A surface that mixes exposed hydrocarbon with charges of both signs poses an awkward problem: a binder has to cover the greasy patches without stranding the polar groups between them. The site studied here, on large ribosomal subunit protein bL12c, was such a surface, built mostly from helices and a connecting loop. The binder was an antibody Fv. All structures and binding effects described here were computed, and none was measured.

Target sequence: MTEKISTLIDELKTLTLLEAAELVKAIEETFDVDASAGGGVMMMSGGTTTSEENASGEEKTEFDVSLDEVPKDKKISILKIVRSLTELGLKEAKEVVENTPKVIQEGLTKSAAEEAKKVLEEAGAVVTLK

Starting design: VH: EVQLVQSGPELKKPGASVKVSCKASGYTFTVYLMNWVRQAPGQGLEWMGWINARSGTPTYADDFKGRFVFSLDTSVSTAYLQISSLKAEDTAVYYCERTGLPSNWGQGTLVTVSS VL: DIQVTQSPSSLSASVGDRVTITCITSTDEDTLINWYQQKPGKVPKLLISGDDDLLPGVPSRFSGSGSGTDFTLTISSLQPEDVATYYCLQESGWTLTFGQGTKVEIK

Here is the predicted structure of the unmutated complex.
């Protein structure tokens, strides 16, 4: 463990609940992540003594978008959205839409993953964030 | 609501450079590809390419490989088109467009190249 | 290189007429066609995504059809507000290619 990491851990141990909430908000703004849906549960309900927070009290910060179902009558619309979200070629996007379930994006921030899920679900897809 | 607001019109001489901006709001900038489309006066639309707003990686249509450069500043949700060594035939309206359903277009930026 | 040819390049028709615009592609492999409307002085608007799917809010008088290399946009009963230039956009692979456009006018 580097001295830098050890120092950060010691500082985190001293935070009040309000300071931890402010830190989470600052992290959200700095890294363009939305931790409000998950962060509150992990940070607020777990506190600093739970095993869920054994390093930094982190919730998952990277998400994969899985396209789980595509209705037949919505195939083209969902294909177009997949192409707006990805660099997939037309053939590859067709294969994804026709061979669900399939992970279409990996390693997104929470806010980006939730927007991708929202736009796909609005078109009629079944989507899971992993 | 989703908006793409482009920089104002530019009047340039041949050989100069121009940088067009496209500021996005109302959505998560890094989620969608951003297209650039050109329309010369009285002419049709031409797809120039896109930039991946997450990776910053541009892809150019064949006719636009060279003097045309796409870039980003994600901290201000802005895409840029830079054109170097301007020629008279570069006179056009340049649009940014976020693809999707629906698609969203910037209002266009007129670049005029004249001696 | 992929080429997309629209015909006619312009047309003039009366209110209520059936109008047909044709888009012919240079390849039938791995292709989708989209249709855009651009009214004078306005930004383009997507009417039909993919070969024949109307966008929400687009009047039902607009329809798209076709397969292979031949695609059409049909306006079943031309209205005054339909005066515009219409573009097909071919998606093929990762490239997008516009047709040269069709200007529609009322006579």
């Amino acid at each position: 463990m580097t001295e830098k990491i050890s120092t950060l851990i010691d500082e985190l141990k001293t935070l009040t609940l309000l300071e931890a909430a402010e830190l989470v908000k600052a992290i959200e703004e700095t890294f363009d992540v939305d931790a409000s849906a998950g962060g509150g549960v992990m940070m607020m309900s777990g506190g600093t003594t739970t095993s869920e927070e054994n390093a930094s009290g982190e919730e998952k910060t990277e998400f994969d978008v899985s396209l789980d179902e595509v209705p037949k009558d919505k195939k083209i619309s969902i294909l177009k959205i997949v192409r707006s979200l990805t660099e997939l070629g037309l053939k590859e996007a067709k294969e994804v839409v026709e061979n669900t379930p399939k992970v279409i994006q990996e390693g997104l921030t929470k806010s980006a993953a939730e927007e991708a899920k929202k736009v796909l679900e609005e078109a009629g897809a079944v989507v899971t964030l992993k | 609501e989703v908006q793409l607001v482009q920089s104002g019109p530019e009047l340039k001489k041949p050989g100069a450079s121009v940088k067009v901006s496209c500021k996005a709001s109302g959505y998560t900038f890094t989620v969608y590809l951003m297209n650039w489309v050109r329309q010369a006066p009285g002419q049709g639309l031409e797809w120039m390419g896109w930039i991946n707003a997450r990776s910053g990686t541009p892809t150019y249509a064949d006719d636009f490989k060279g003097r045309f450069v796409f870039s980003l500043d994600t901290s201000v949700s802005t895409a840029y088109l830079q054109i170097s060594s301007l020629k008279a035939e570069d006179t056009a309206v340049y649009y940014c467009e976020r693809t999707g359903l629906p698609s969203n277009w910037g209002q266009g930026t007129l670049v005029t190249v004249s001696s | 290189d992929i080429q997309v040819t629209q015909s006619p390049s312009s047309l003039s028709a009366s209110v209520g007429d059936r109008v047909t615009i044709t888009c012919i592609t240079s390849t039938d492999e791995d292709t989708l066609i989209n249709w855009y409307q651009q009214k004078p002085g306005k930004v383009p608007k997507l009417l039909i995504s993919g070969d024949d799917d109307l966008l929400p809010g687009v009047p039902s008088r607009f329809s798209g059809s076709g397969s292979g290399t031949d695609f059409t946009l049909t306006i079943s009963s031309l209205q005054p507000e339909d005066v515009a230039t219409y573009y097909c956009l071919q998606e093929s692979g990762w490239t997008l290619t516009f047709g040269q456009g069709t200007k529609v006018e009322i006579k």

Binder residues carry H: or L: for the heavy or light chain, and target residues have no prefix. Numbering runs sequentially along each chain and follows no antibody scheme. At the outset, the heavy chain lay against Ser84, Leu85, Glu87 and the helix bearing Glu115, while the light chain met Lys80, Arg83 and Leu90. Each variant was made from the working design, the best so far, and compared with it.

The first variant was H:Tyr32Thr/L:Trp94Lys. The tyrosine, in CDR-H1, lay against Leu85 and hydrogen-bonded to Glu115, while the CDR-L3 tryptophan only grazed Arg83 and Gly89. The pair ranked lower and was dropped. L:Lys94 reached Gly89 and the Glu87 backbone, but H:Thr32 merely brushed Ser84. The pose shifted, and H:Thr28 lost its backbone hydrogen bond to Glu115. Uncovering Leu85 may have cost more than the lysine returned.

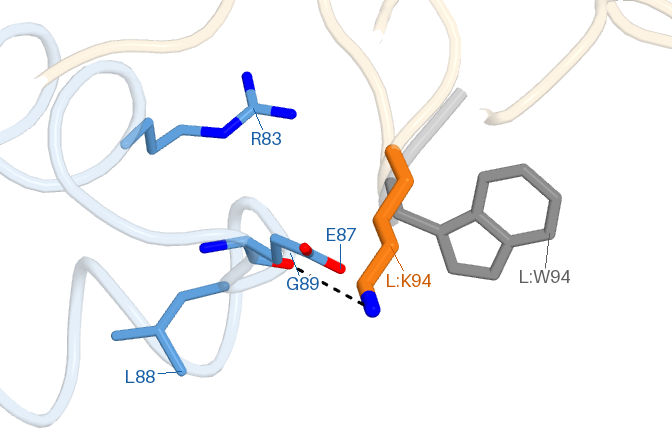
L:Trp94Lys beside Arg83, Glu87, Leu88 and Gly89, with the old side chain gray, the new one orange and target residues blue. The close-ups each come from a single predicted structure, whose polar contacts are dashed; the discussion ignores those that don't recur across predictions.

In H:Leu33Glu/L:Asn34Ala/L:Asp53Asn, the leucine had shared a backbone hydrogen bond with Ser84, the asparagine had bonded to Lys80, and the aspartate had skimmed Ile76 and Ser77. Predicted affinity decreased sharply. The binder moved, both hydrogen bonds vanished, and neither new light-chain residue held a steady contact. Losing polar anchors on both chains probably contributed.

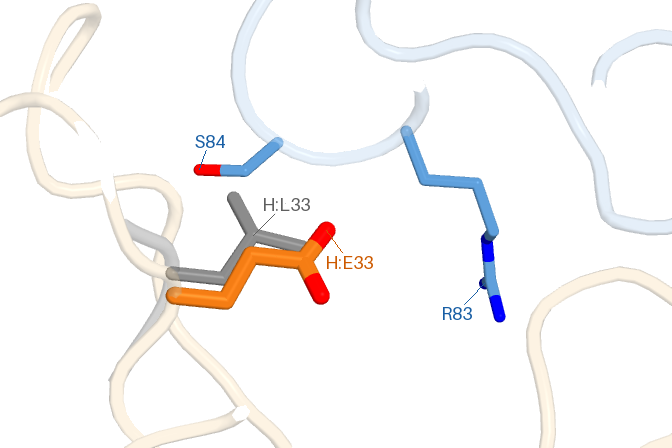
H:Leu33Glu near Arg83 and Ser84, with the old binder superimposed on the new pose.

H:Thr99Gln replaced a CDR-H3 residue that rested against Ser84. It was predicted to be tolerated, without gain, and was not kept. The glutamine made only glancing contact with Lys80 and Ser84, while H:Val31 picked up Ala116. A longer polar chain apparently found room but no useful partner.

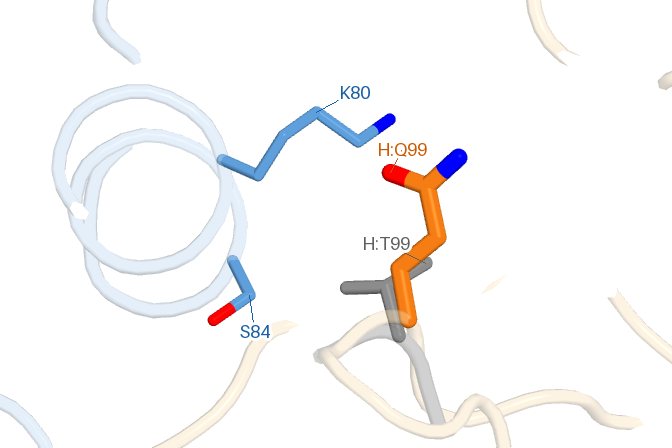
H:Thr99Gln with Lys80 and Ser84.

L:Leu32Gly removed the CDR-L1 side chain that leaned on Leu90. This variant ranked far worse. No reliable pose emerged, so its contacts could not be read. Glycine both deletes a hydrophobic surface and loosens a loop, and either effect could have been responsible.

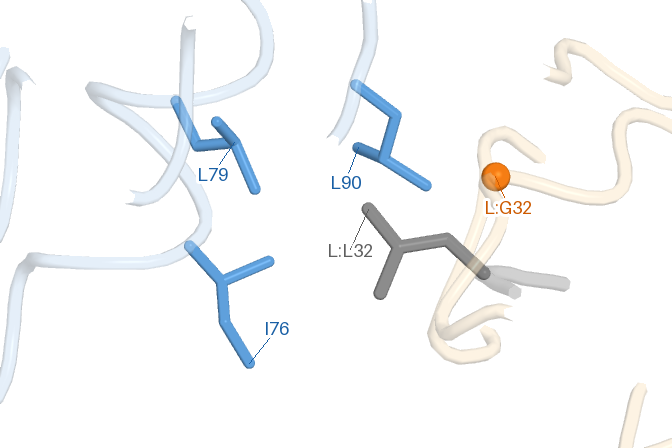
L:Leu32Gly with Ile76, Leu79 and Leu90.

H:Tyr27Arg changed a CDR-H1 residue that scarcely reached Glu115. The mutation was predicted to be severely damaging. The arginine formed a salt bridge with Glu115, but also came close to the like charge of Lys118. The pose shifted, H:Thr28 lost its hydrogen bonds to Glu115, and H:Val31 left Ala112. The new ion pair seemed a poor exchange for the loop's original seating.

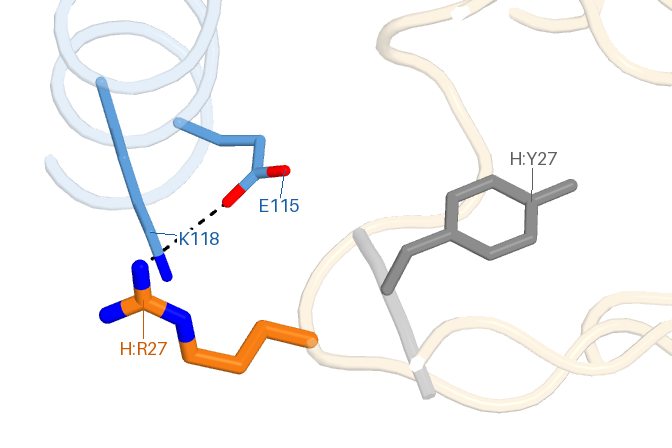
H:Tyr27Arg with Glu115 and Lys118.

H:Tyr32Phe/L:Trp94Tyr revisited the tyrosine on Leu85 and Glu115 and the tryptophan at the fringe of Arg83 and Gly89. The combination ranked higher and became the working design. H:Phe32 gave up the Glu115 hydrogen bond but nestled against Ser84, Leu85 and Val119, and H:Val31 gained Ala116. L:Tyr94 covered Leu88 and Gly89 and hydrogen-bonded to Glu92. Each ring plausibly matched its surroundings better, nonpolar in one place and partly polar in the other, although their shares were not separated.

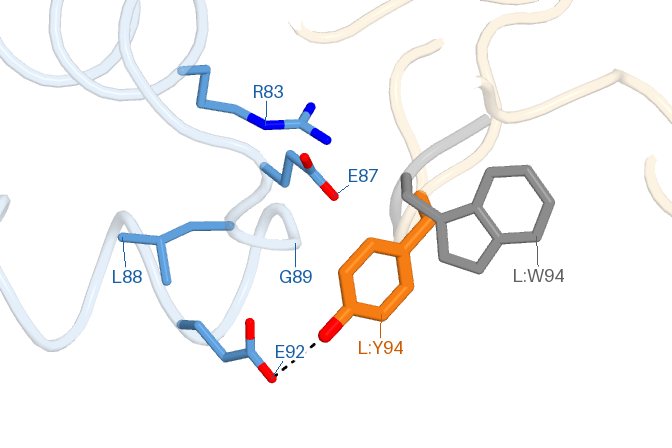
L:Trp94Tyr with Arg83, Glu87, Leu88, Gly89 and Glu92.

Next came H:Tyr27Gly/H:Gly100Ala/L:Leu32Tyr. H:Tyr27 had been marginal at Glu115, H:Gly100 marginal at Ile81 and Ser84, and L:Leu32 in contact with Leu90. The set was predicted to weaken binding greatly. L:Tyr32 reached both Leu79 and Leu90, but neither new heavy-chain residue touched the target steadily. H:Leu33 lost Thr86, H:Leu101 lost Ile81, and H:Arg54 lost its bond to the Glu106 backbone. Such scattered losses suggested altered loop shapes.

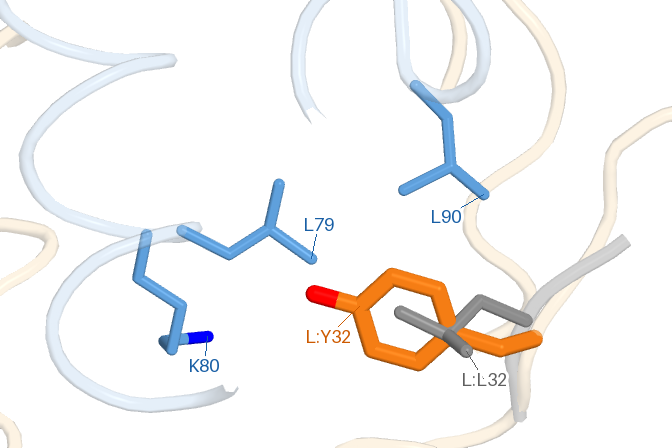
L:Leu32Tyr with Leu79, Lys80 and Leu90, the old binder overlaid on the new pose.

In H:Thr30Asp/H:Val31Leu/L:Gly93Ala, the threonine had grazed Ala112, the valine had sat on Ala112, Glu115 and Ala116, and the glycine had made backbone hydrogen bonds to Arg83 and Leu90. The variant ranked much lower. L:Ala93 kept those bonds, and H:Asp30 found no stable partner. H:Leu31 traded Ala112 for Leu85, while H:Phe32 lost Val119. Crowding by the leucine was possible, but these modest changes did not fully explain the drop.

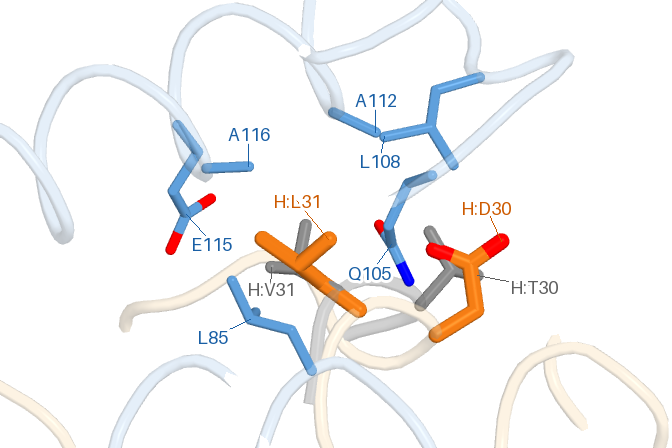
H:Val31Leu and H:Thr30Asp with Leu85, Gln105, Leu108, Ala112, Glu115 and Ala116.

H:Val31Leu/H:Phe32Ser/H:Thr99Asn altered the same valine, the phenylalanine on Ser84, Leu85 and Val119, and the threonine against Ser84. Predicted affinity decreased steeply. H:Leu31 again moved from Ala112 to Leu85, H:Ser32 kept just a trace of contact with Ser84, and H:Leu33 lost Thr86. H:Asn99 added a backbone hydrogen bond to Ser84, which probably could not make up for the missing ring, though the leucine also remained suspect.

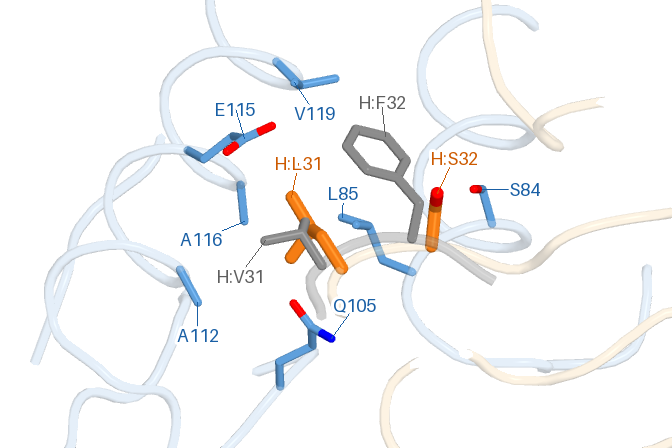
H:Val31Leu and H:Phe32Ser with Ser84, Leu85, Gln105, Ala112, Glu115, Ala116 and Val119.

H:Thr99Ala trimmed the threonine beside Ser84 to a methyl side chain. It was predicted to be advantageous and was carried forward. Alanine preserved the Ser84 contact, and L:Leu32 gained one with Lys80. Since glutamine had been tolerated here, size alone was an unlikely explanation. The benefit may have come from keeping close contact without burying a polar group.

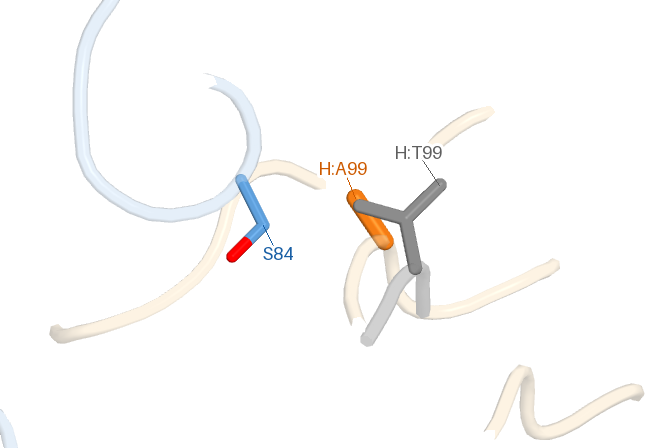
H:Thr99Ala with Ser84, the old binder superimposed on the new pose.

L:Asp53Ile exchanged the CDR-L2 aspartate that skimmed Ile76 and Ser77. The variant ranked about level, so the working design stood. Isoleucine settled onto both residues, and L:Glu91 gained contact with Lys80. However, L:Leu32 lost Ile76 and Lys80, and L:Asp30 lost a hydrogen bond to the Lys91 backbone. Gains and losses appeared to cancel.

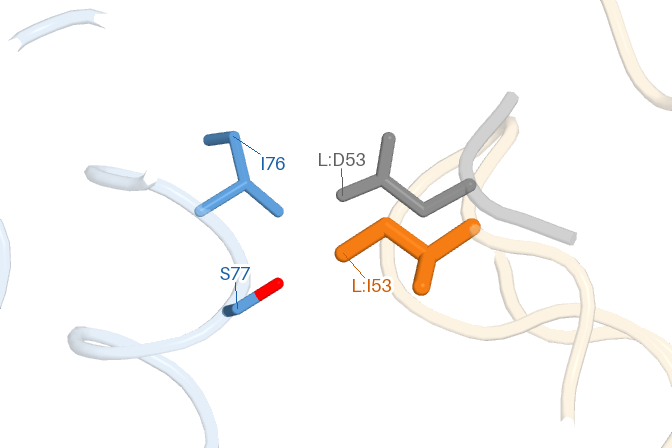
L:Asp53Ile with Ile76 and Ser77.

H:Thr28Ile/H:Ala99Pro/L:Asp53Ile combined that mutation with changes to the threonine hydrogen-bonded to Glu115 and the alanine on Ser84. Together they were predicted to strengthen binding, and all three entered the working design. H:Ile28 sacrificed the side-chain hydrogen bond, kept the backbone one, and spread over Ser111, Ala112 and Glu115. H:Pro99 stayed on Ser84, L:Ile53 covered Ile76 and Ser77, and L:Leu32 moved from Ile76 and Lys80 to Leu79. Broader nonpolar contact and a stiffer CDR-H3 were plausible causes. L:Asp53Ile had been neutral alone, which pointed toward the heavy-chain pair or a joint effect.

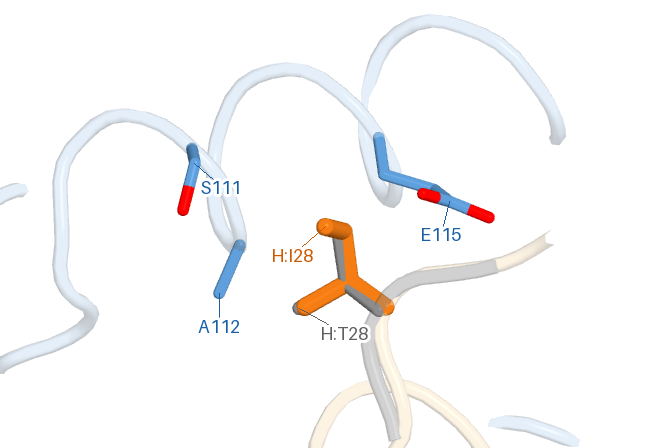
H:Thr28Ile with Ser111, Ala112 and Glu115, the old binder overlaid on the new pose.

H:Phe32Leu/H:Leu33Phe/H:Leu101Tyr reshaped three hydrophobic residues. The phenylalanine had covered Ser84, Leu85 and Val119, H:Leu33 had met Ser84 and Thr86, and H:Leu101 had spanned Ser77, Lys80 and Ile81. The result ranked far worse. H:Leu32 retained the same partners and H:Phe33 extended to Glu87, but H:Tyr101 let go of Lys80. H:Ile28 also lost its backbone bond to Glu115, and L:Ile53 lost Ser77. The new shapes may have fitted less closely, though the contacts only partly accounted for so large a fall.

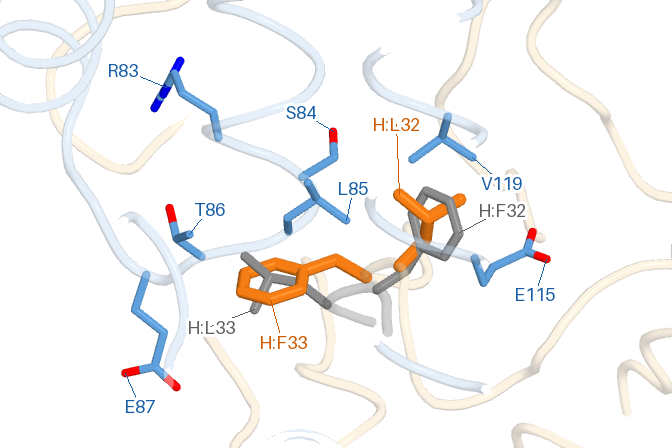
H:Leu33Phe and H:Phe32Leu with Arg83, Ser84, Leu85, Thr86, Glu87, Glu115 and Val119.

In H:Arg54Glu/L:Leu32Asp/L:Asn34Ile, the CDR-H2 arginine had bonded to the Glu106 backbone and lain along Leu108. The leucine had covered Leu79 and Leu90, and the asparagine had bonded to Lys80. Predicted affinity decreased. L:Asp32 kept Leu90 and formed a salt bridge with Lys94, but lost Leu79. L:Ile34 touched Lys80 without a hydrogen bond, and H:Glu54 only brushed Gly107 and Leu108. Neither could replace its predecessor's polar bond, which probably outweighed the new ion pair.

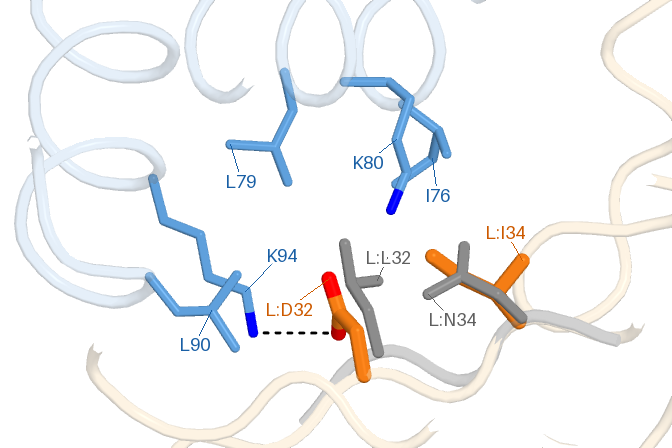
L:Leu32Asp and L:Asn34Ile with Ile76, Leu79, Lys80, Leu90 and Lys94.

L:Tyr94Leu took away the ring that lay over Leu88, Gly89 and Glu92 and hydrogen-bonded to the last of these. The ranking was essentially unchanged, and the tyrosine stayed. Leucine touched only Gly89, and L:Leu32 lost Leu79. The Glu92 bond therefore seemed dispensable, hinting that the earlier paired gain owed more to H:Phe32 or to removing the tryptophan.

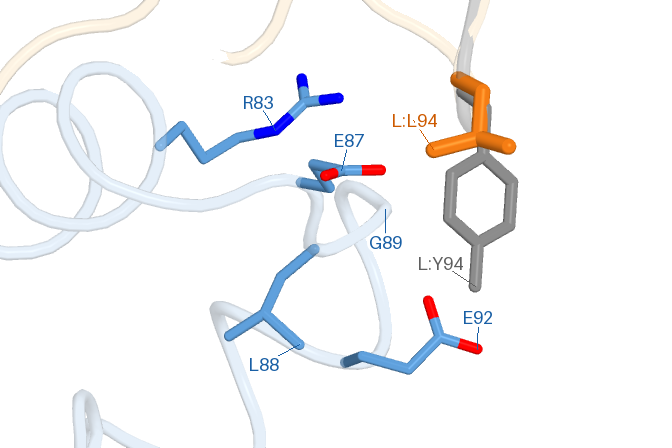
L:Tyr94Leu with Arg83, Glu87, Leu88, Gly89 and Glu92.

H:Leu33Asn/H:Leu101Trp/L:Leu32Met replaced three leucines, the first at Ser84 and Thr86, the second across Ser77, Lys80 and Ile81, and the third on Leu79 and Leu90. The set was predicted to be tolerated but no better, and was not adopted. H:Asn33 kept the backbone pairing with Ser84 and added bonds to the main chain of Arg83, Ser84 and Thr86. H:Trp101 extended to Ile76, and L:Met32 held both of the leucine's partners. These gains may have been offset as H:Ile28 lost Ala112 and its Glu115 backbone bond, and L:Ile53 lost Ser77.

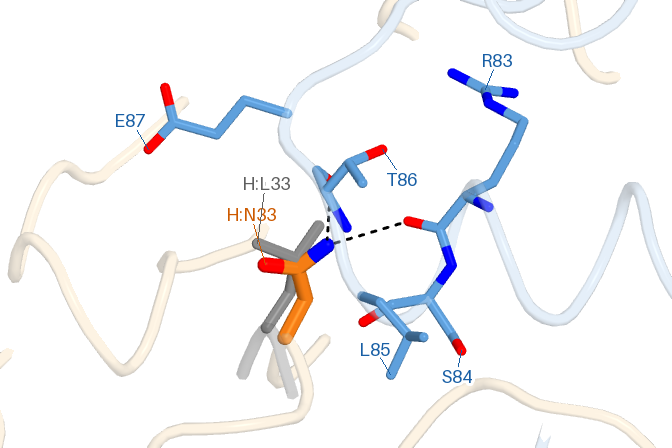
H:Leu33Asn with Arg83, Ser84, Leu85, Thr86 and Glu87.

L:Ser49Trp/L:Ile53Asn/L:Glu91Asp changed a framework serine just within reach of Lys80, the isoleucine on Ile76 and Ser77, and the CDR-L3 glutamate that formed salt bridges with Lys80 and Arg83. The variant ranked worse. L:Trp49 covered Ile76, Ser77 and Lys80, while L:Asn53 hardly met Ile76. The shorter L:Asp91 bridged only to Arg83, and L:Asn34 lost its bond to Lys80. Leaving that lysine beside a bulky ring without these polar partners was a likely cost.

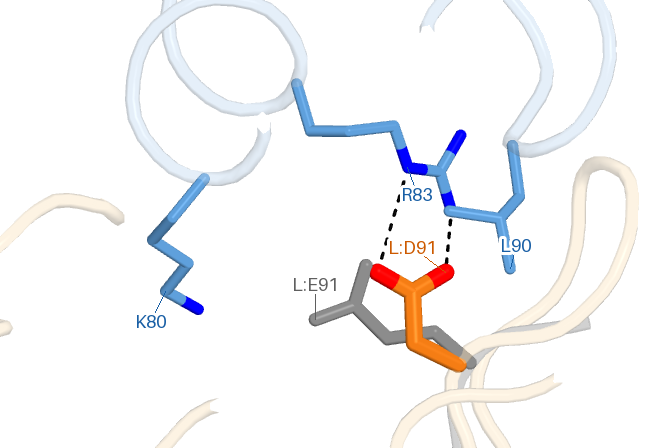
L:Glu91Asp with Lys80, Arg83 and Leu90.

The best design overall carried H:Thr28Ile/H:Tyr32Phe/H:Thr99Pro/L:Asp53Ile/L:Trp94Tyr. It ranked far higher than the starting design, and its interface was predicted with confidence.

Final design: VH: EVQLVQSGPELKKPGASVKVSCKASGYIFTVFLMNWVRQAPGQGLEWMGWINARSGTPTYADDFKGRFVFSLDTSVSTAYLQISSLKAEDTAVYYCERPGLPSNWGQGTLVTVSS VL: DIQVTQSPSSLSASVGDRVTITCITSTDEDTLINWYQQKPGKVPKLLISGDDILLPGVPSRFSGSGSGTDFTLTISSLQPEDVATYYCLQESGYTLTFGQGTKVEIK

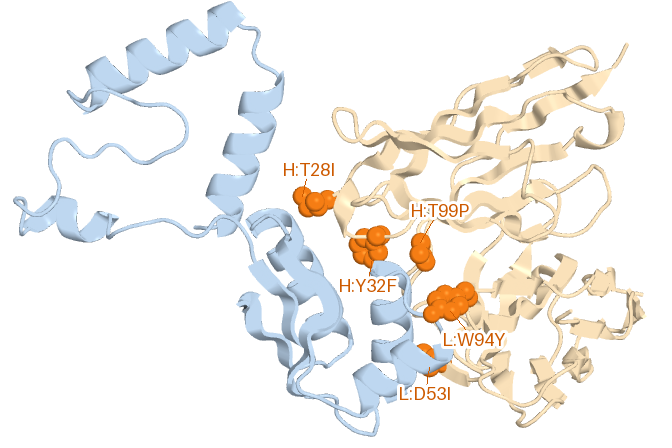
The whole final complex, with the target pale blue, the binder pale orange and side chains that differ from the start as orange spheres.

The predictions favored nonpolar cover around a preserved set of polar anchors. On the heavy chain, that meant isoleucine at H:28 and valine at H:31 against the Ala112 helix, phenylalanine at H:32 over Leu85 and Val119, and a compact nonpolar residue at H:99 against Ser84. Leucine at H:101 suited Ser77, Lys80 and Ile81, and leucine at L:32 suited Leu79 and Leu90, with tryptophan and methionine, respectively, tolerated in combination. Positions L:53 and L:94 were more forgiving.

The favored polar anchors were L:Glu91 reaching both Lys80 and Arg83, L:Asn34 bonding to Lys80, H:Arg54 bonding to the Glu106 backbone, and the main-chain hydrogen bonds of H:33 and L:Gly93. H:Asn52 and H:Ser55 also held Glu87, but were never varied. Single mutations argued most clearly against glycine at L:32 and arginine at H:27. Combined mutations argued, less directly, against small polar residues at H:32, leucine at H:31, and stripping Lys80 of its polar partners. New salt bridges brought no predicted gain where existing packing or hydrogen bonds were lost with them.